The target is the ribosomal protein eL8/eL30/eS12/Gadd45 domain-containing protein.

Target sequence: MAPKKNKRTADSINSRLALVMKSGKVTLGYKSTLKSLRTGKAKLVIIAGNTPPLRKSELEYYAMLSKTSVHHFSGNNIELGTACGKLFRCSTMAIIDAGDSDILTTSTE

Starting nanobody, numbered sequentially along the chain: QVQLQESGGGLVQAGGSLRLSCAASGNIGSIDLIGWYRQAPGKEREFVAAIDSGGGGYYADSVKGRFTISRDNAKNTVYLQMNSLKPEDTAVYYCASPSEKYWGQGTQVTVSS

The two are predicted to dock like this:
Amino acid sequence: MAPKKNKRTADSINSRLALVMKSGKVTLGYKSTLKSLRTGKAKLVIIAGNTPPLRKSELEYYAMLSKTSVHHFSGNNIELGTACGKLFRCSTMAIIDAGDSDILTTSTE
Amino acid sequence: QVQLQESGGGLVQAGGSLRLSCAASGNIGSIDLIGWYRQAPGKEREFVAAIDSGGGGYYADSVKGRFTISRDNAKNTVYLQMNSLKPEDTAVYYCASPSEKYWGQGTQVTVSS
């Protein structure tokens, strides 16, 4: 089965995020992410690896209450921000509409 | 207030190298994040690389392994070393600092096949 690749190795999370930024809708930032969870708009929450533990736990709690998946991004908040094509830090974000991306339906890492 | 000025662009053959410079008029040591975007004709501006105040570099997937960002705080300058250049790297390269809301005029990089 040499020619097949598993789905996760075909696309990085960075490329899936880039497609969401072009074709979908996100909100960036802690407060706006909490608001999107509270209003039921968040489809996926992404938390940067260097997010303080208290804030991480709070986000996980609200995501659990709204039955929203959480992805723990392996990189720090600069890496997450630059993955979204921004020259600023992003510790927390929510996917509102994945657009053409398969980020909501595949394993990400 | 920081002002940014790019230099070092030019014409180079595929496989070649260039080093871009971004000179700042103020102290870049206090700038949290500074870096480069690029824009090819008819395309959206895309992120290339960033460097944090501690010297950590961050790269778009398309340039990882080929480009290296560095900073010299004493000279208030950020460098982008571009190796193994490809025709798809052809673009105007802009230095930017979002916290200063400043963009340079850009420097043209053209990579011939």

All structures and outcomes here are computed predictions, unverified by measurement.

The first candidate carries L33->M and Y58->W, and is classed as strongly affinity-reducing in the prediction. In the starting binder, L33 of CDR1 rests against a hydrophobic patch formed by target I78, L87 and F88, while Y58 of CDR2 lies against the target's helical I78 and E79. The variant cannot be placed reliably on the target. The longer methionine or the bulkier tryptophan may fit poorly, and the start remains the working design.

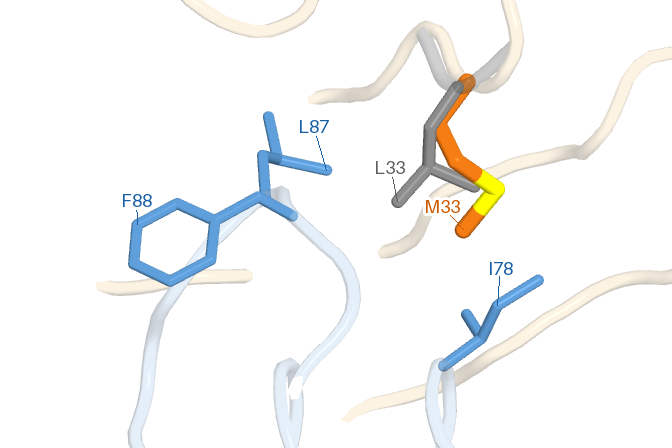
L33->M beside target I78, L87 and F88, with the old side chain gray, the new one orange and target residues blue. Here and below, any dashes link polar atoms that lie close in one sampled model; the description keeps to bonds found in a majority of the models.

Next we evaluate L33->F with G35->L. This binder is predicted to bind far more weakly than the working design. Binder G35, also in CDR1, only grazes target L87. Both substitutions add bulk near that leucine, so crowding is plausible, although there is no trustworthy bound structure to confirm it.

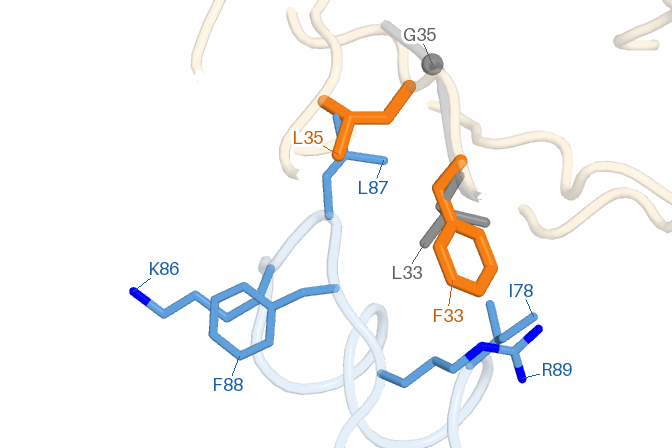
L33->F and G35->L with target I78 and K86 through R89.

If the binder receives G35->N and D52->F, it is expected to bind much less strongly. Binder D52 in CDR2 makes only glancing contact with target I78. A phenylalanine might seem a better partner for isoleucine, but no dependable binding mode emerges. The ring may be too large, or the polar asparagine may sit badly beside target L87.

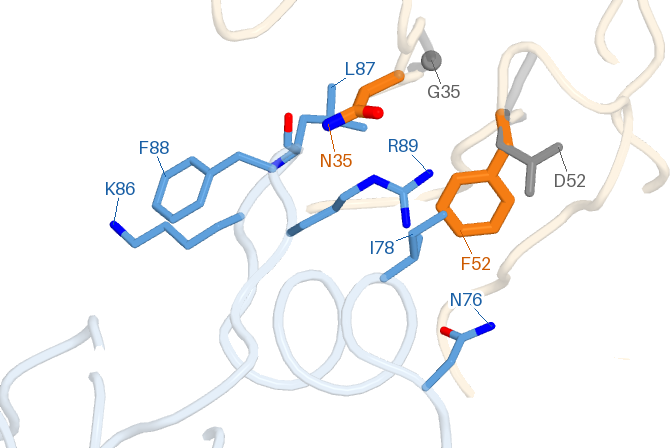
G35->N and D52->F with target residues including I78, L87 and F88.

Our read on G29->D with P98->S is a predicted gain in affinity. Binder position 29 in CDR1 makes no lasting target contact as either residue. In CDR3, P98 packs against target L87, whereas serine only brushes it. The contacts therefore do not explain the gain, though losing proline may let the loop settle differently. Both substitutions enter the working design.

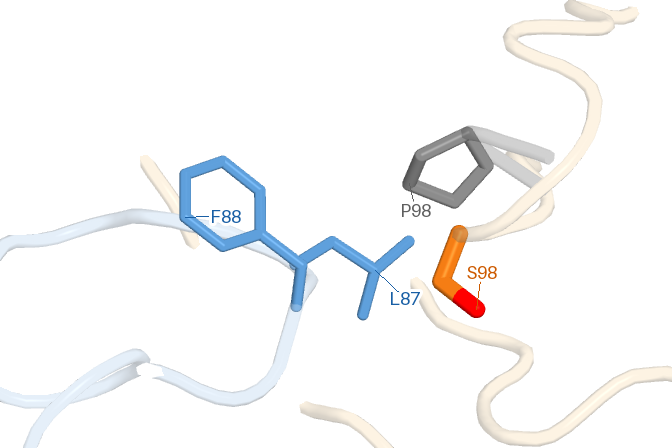
P98->S beside target L87 and F88.

The G35->V variant loses much of its predicted affinity. Glycine's light touch on target L87 gives way to a complex that cannot be modelled with confidence. Because this substitution stands alone, it shows that a residue with little contact can still matter. Glycine has no side chain and probably leaves room for the target's leucine, room that valine would fill.

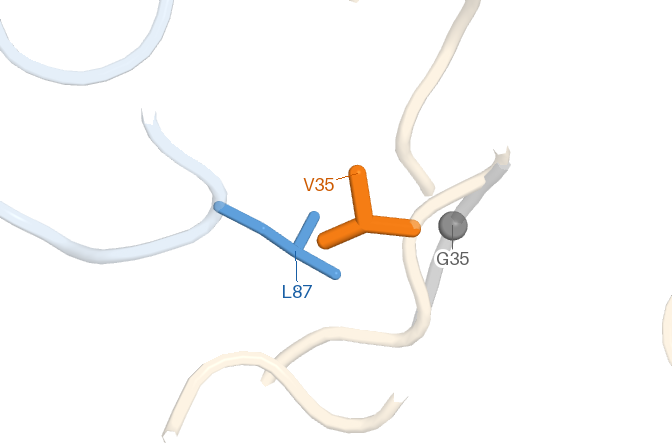
G35->V beside target L87.

The candidate combining L33->I and S97->G is classed as sharply reducing predicted affinity. Binder L33 touches target I78, L87 and F88, and S97 in CDR3 just reaches L87; the variant finds no convincing position. Isoleucine matches leucine in size but branches closer to the backbone, so shape could matter. Glycine could also loosen CDR3.

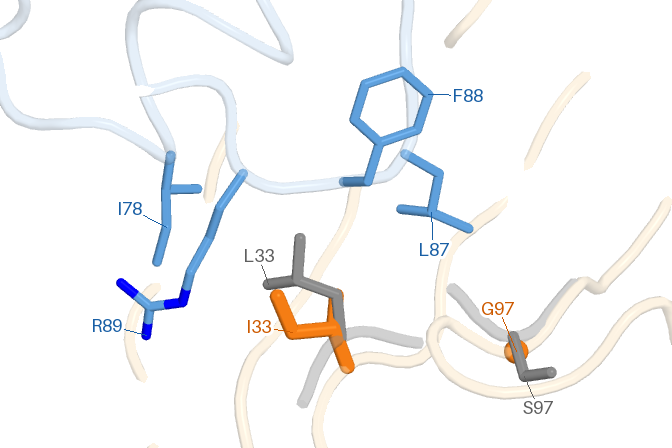
L33->I and S97->G with target I78, L87, F88 and R89.

Evaluating G35->S with S98->Y gives a binder expected to bind far more weakly than the working design. Both original residues lightly touch target L87, and the placement of their replacements is uncertain. Even serine may take up too much room at position 35, but the large tyrosine could also be responsible.

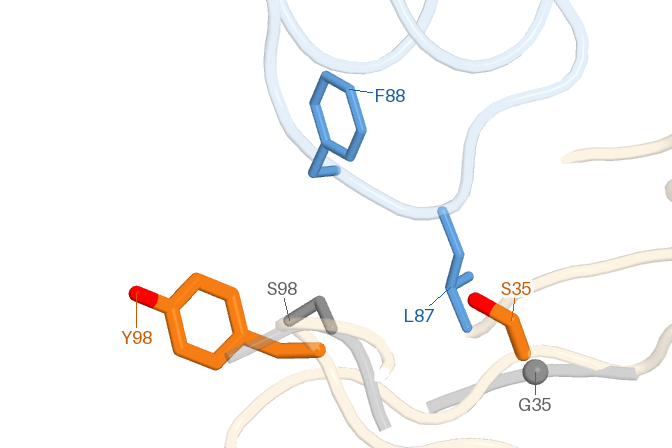
G35->S and S98->Y beside target L87 and F88.

If we substitute D32->E, the binder is predicted to bind more strongly. This CDR1 aspartate lies against target R89 and forms a salt bridge with it. Glutamate keeps the bridge without the packing, and binder E100 in CDR3 gains contact with target L87. The extra methylene may let the charges pair while the neighbouring loops sit more comfortably. E32 joins the working design.

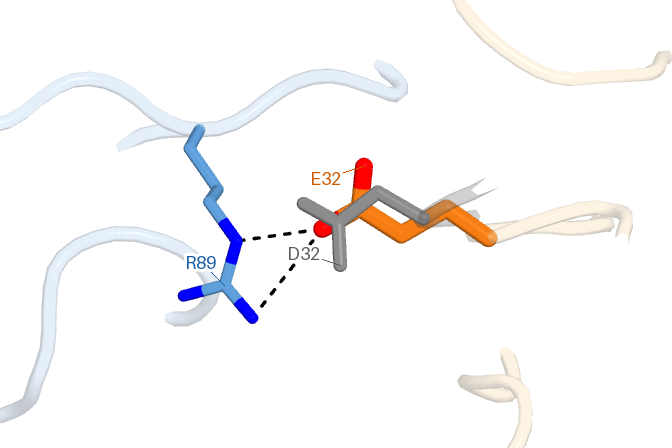
D32->E beside target R89.

For Y58->V with S99->L, the prediction reads as a large loss in affinity. Binder Y58 now covers target I78, E79 and T82, but valine does not reach T82. In CDR3, L99 keeps serine's backbone-to-backbone hydrogen bond with target L87 and adds contact with F88, while binder D52 gains a salt bridge to target R89.

The binder's framework loses ground, however. Y37 gives up its hydrogen bond to the target's G85 backbone and its packing against L87, and binder F47 no longer rests on G85. The new contacts apparently fail to compensate, and neither substitution is kept.

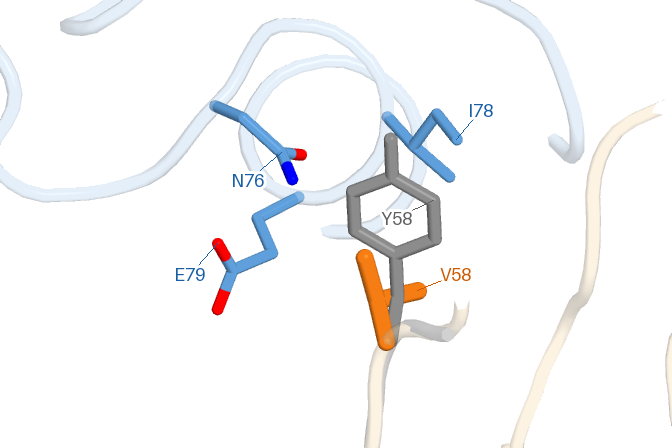
Y58->V beside target N76, I78 and E79.

The variant with S98->H and E100->Q gains predicted affinity. Binder S98 hardly reaches target L87, whereas histidine settles against F88. Binder E100 packs against target L87 and hydrogen-bonds to its backbone, but glutamine holds no steady contact, and binder S99 also loses its backbone bond to L87. Setting a ring against the aromatic F88 may outweigh these losses, though neither substitution is tested alone. Both pass into the working design.

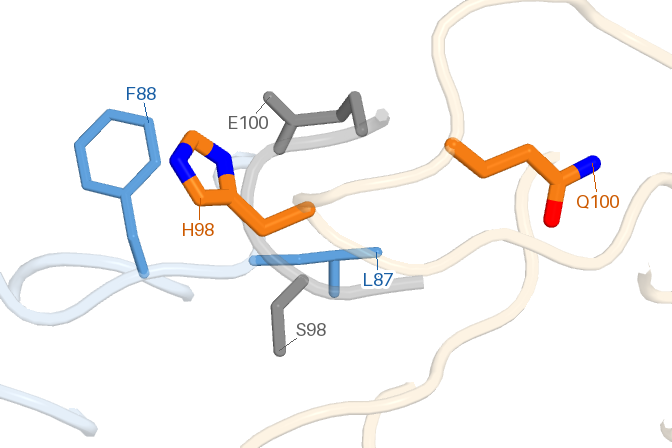
S98->H and E100->Q beside target L87 and F88.

Pairing I34->F with Y58->K is computed to be strongly affinity-reducing. Binder I34 in CDR1 skims target L87, while Y58 spans target I78, E79 and T82. Lysine could in principle pair with E79, but it lacks tyrosine's broad face, and phenylalanine may disturb CDR1. With no reliable complex for the variant, both explanations remain tentative.

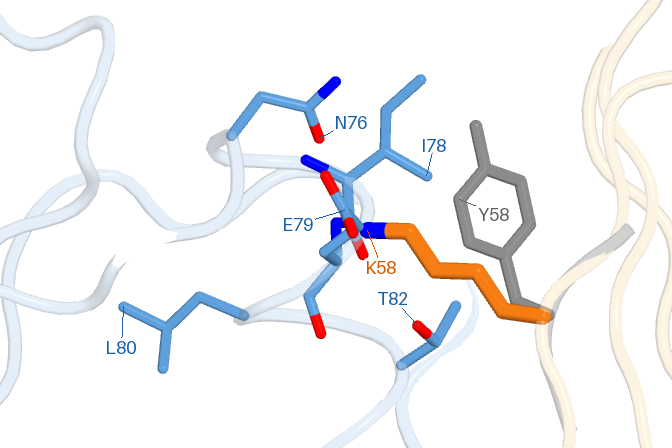
Y58->K with target residues including I78, E79 and T82.

We evaluate Y58->F with S97->G, and the modelled binding is far weaker than the working design's. Phenylalanine retains tyrosine's contacts with target I78, E79 and T82, and glycine grazes target L87 as serine does. These contacts leave the loss unexplained. The missing tyrosine hydroxyl or a more flexible CDR3 could lie behind it.

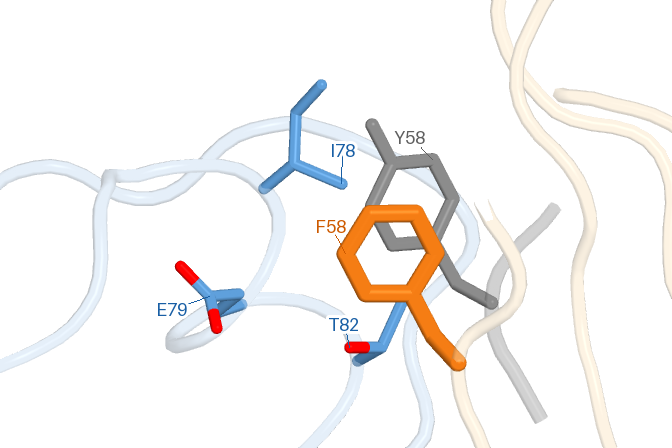
Y58->F beside target I78, E79 and T82.

If L33->S and I34->T are introduced, the binder is expected to hold the target much less strongly. Two hydrophobic CDR1 residues become smaller and polar, and no bound arrangement is well supported. Serine probably cannot replace leucine against target I78, L87 and F88, although the change to binder I34, at the edge of L87, may contribute.

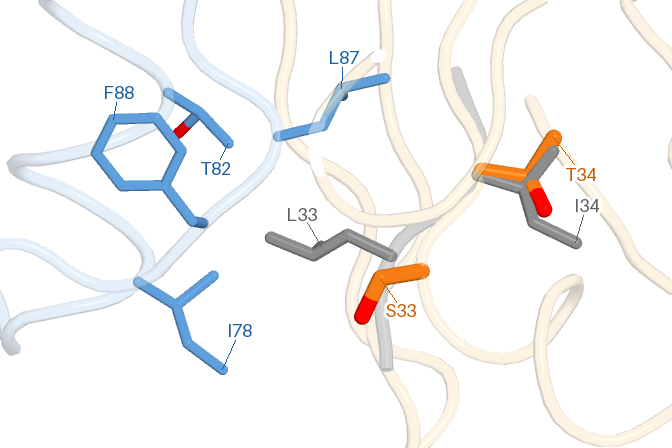
L33->S and I34->T with target I78, T82, L87 and F88.

Our reading of D52->E with S97->G is a large predicted loss in affinity. Before and after, binder position 52 just brushes target I78 and position 97 just brushes L87, so the contacts offer no explanation. Every candidate containing S97->G fares much worse, which casts suspicion on that substitution without isolating it.

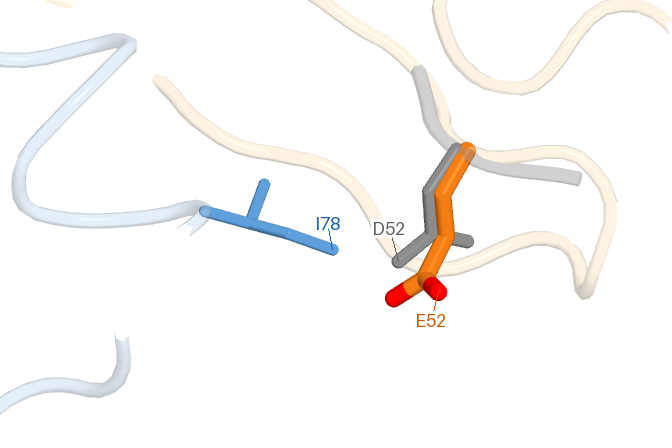
D52->E beside target I78.

The L33->V variant loses a great deal of predicted affinity. Valine is hydrophobic but shorter than leucine, and the binder no longer docks convincingly. This lone substitution suggests that hydrophobicity is not enough: spanning target I78, L87 and F88 seems to require leucine's reach and shape.

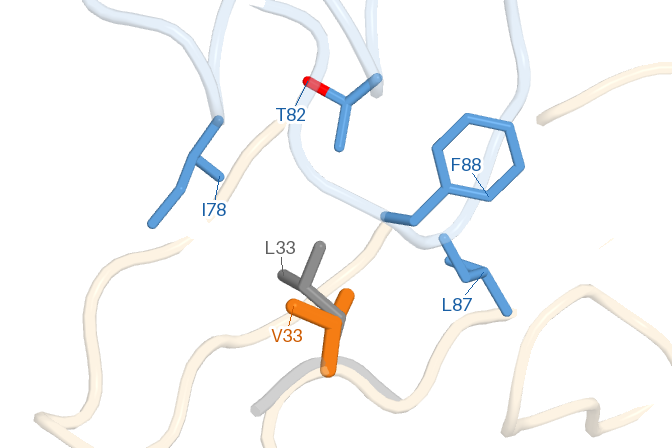
L33->V with target I78, T82, L87 and F88.

The candidate with L33->F and G35->S is predicted to be strongly affinity-reducing. Leucine's fit against target I78, L87 and F88 and glycine's slight contact with L87 give way to an uncertain complex. As when F33 is paired with L35, added volume may crowd the patch. The working design stays unchanged.

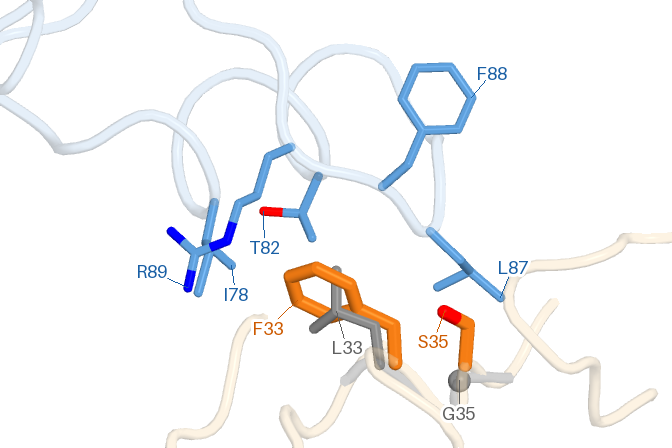
L33->F and G35->S with target I78, T82, L87, F88 and R89.

The best design overall carries G29->D, D32->E, P98->H (by way of serine) and E100->Q. Its interface is modelled with confidence, and it is predicted to bind far better than the start.

Final sequence: QVQLQESGGGLVQAGGSLRLSCAASGNIDSIELIGWYRQAPGKEREFVAAIDSGGGGYYADSVKGRFTISRDNAKNTVYLQMNSLKPEDTAVYYCASHSQKYWGQGTQVTVSS

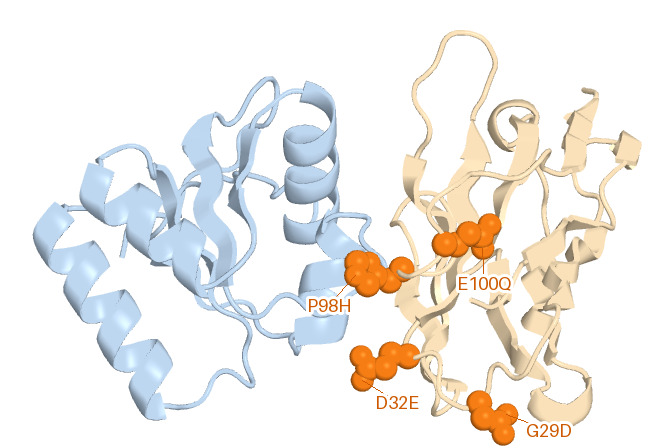
The whole final complex, with the target pale blue, the binder pale orange and side chains that differ from the start as orange spheres.

The predictions favor a binder that covers the target's G85 to R89 loop and the helical face of I78, E79 and T82. In CDR1, they favor leucine at 33 against the hydrophobic patch, glycine at 35 beside target L87, and glutamate over aspartate at 32 for the salt bridge to target R89. Single substitutions support each of these choices. Tyrosine at 58 on the helix and histidine at 98 against target F88, accompanied by Q100, are supported only by paired substitutions.

The binder's framework also carries the interface, though it is never varied. Y37 lies against target G85 and L87 and hydrogen-bonds to the G85 backbone, F47 covers target T82 and G85, and D61 hydrogen-bonds to target S12 and S15.

The predictions argue against reshaping binder L33 or adding a side chain at 35 and, less certainly, against replacing Y58 or putting glycine at 97.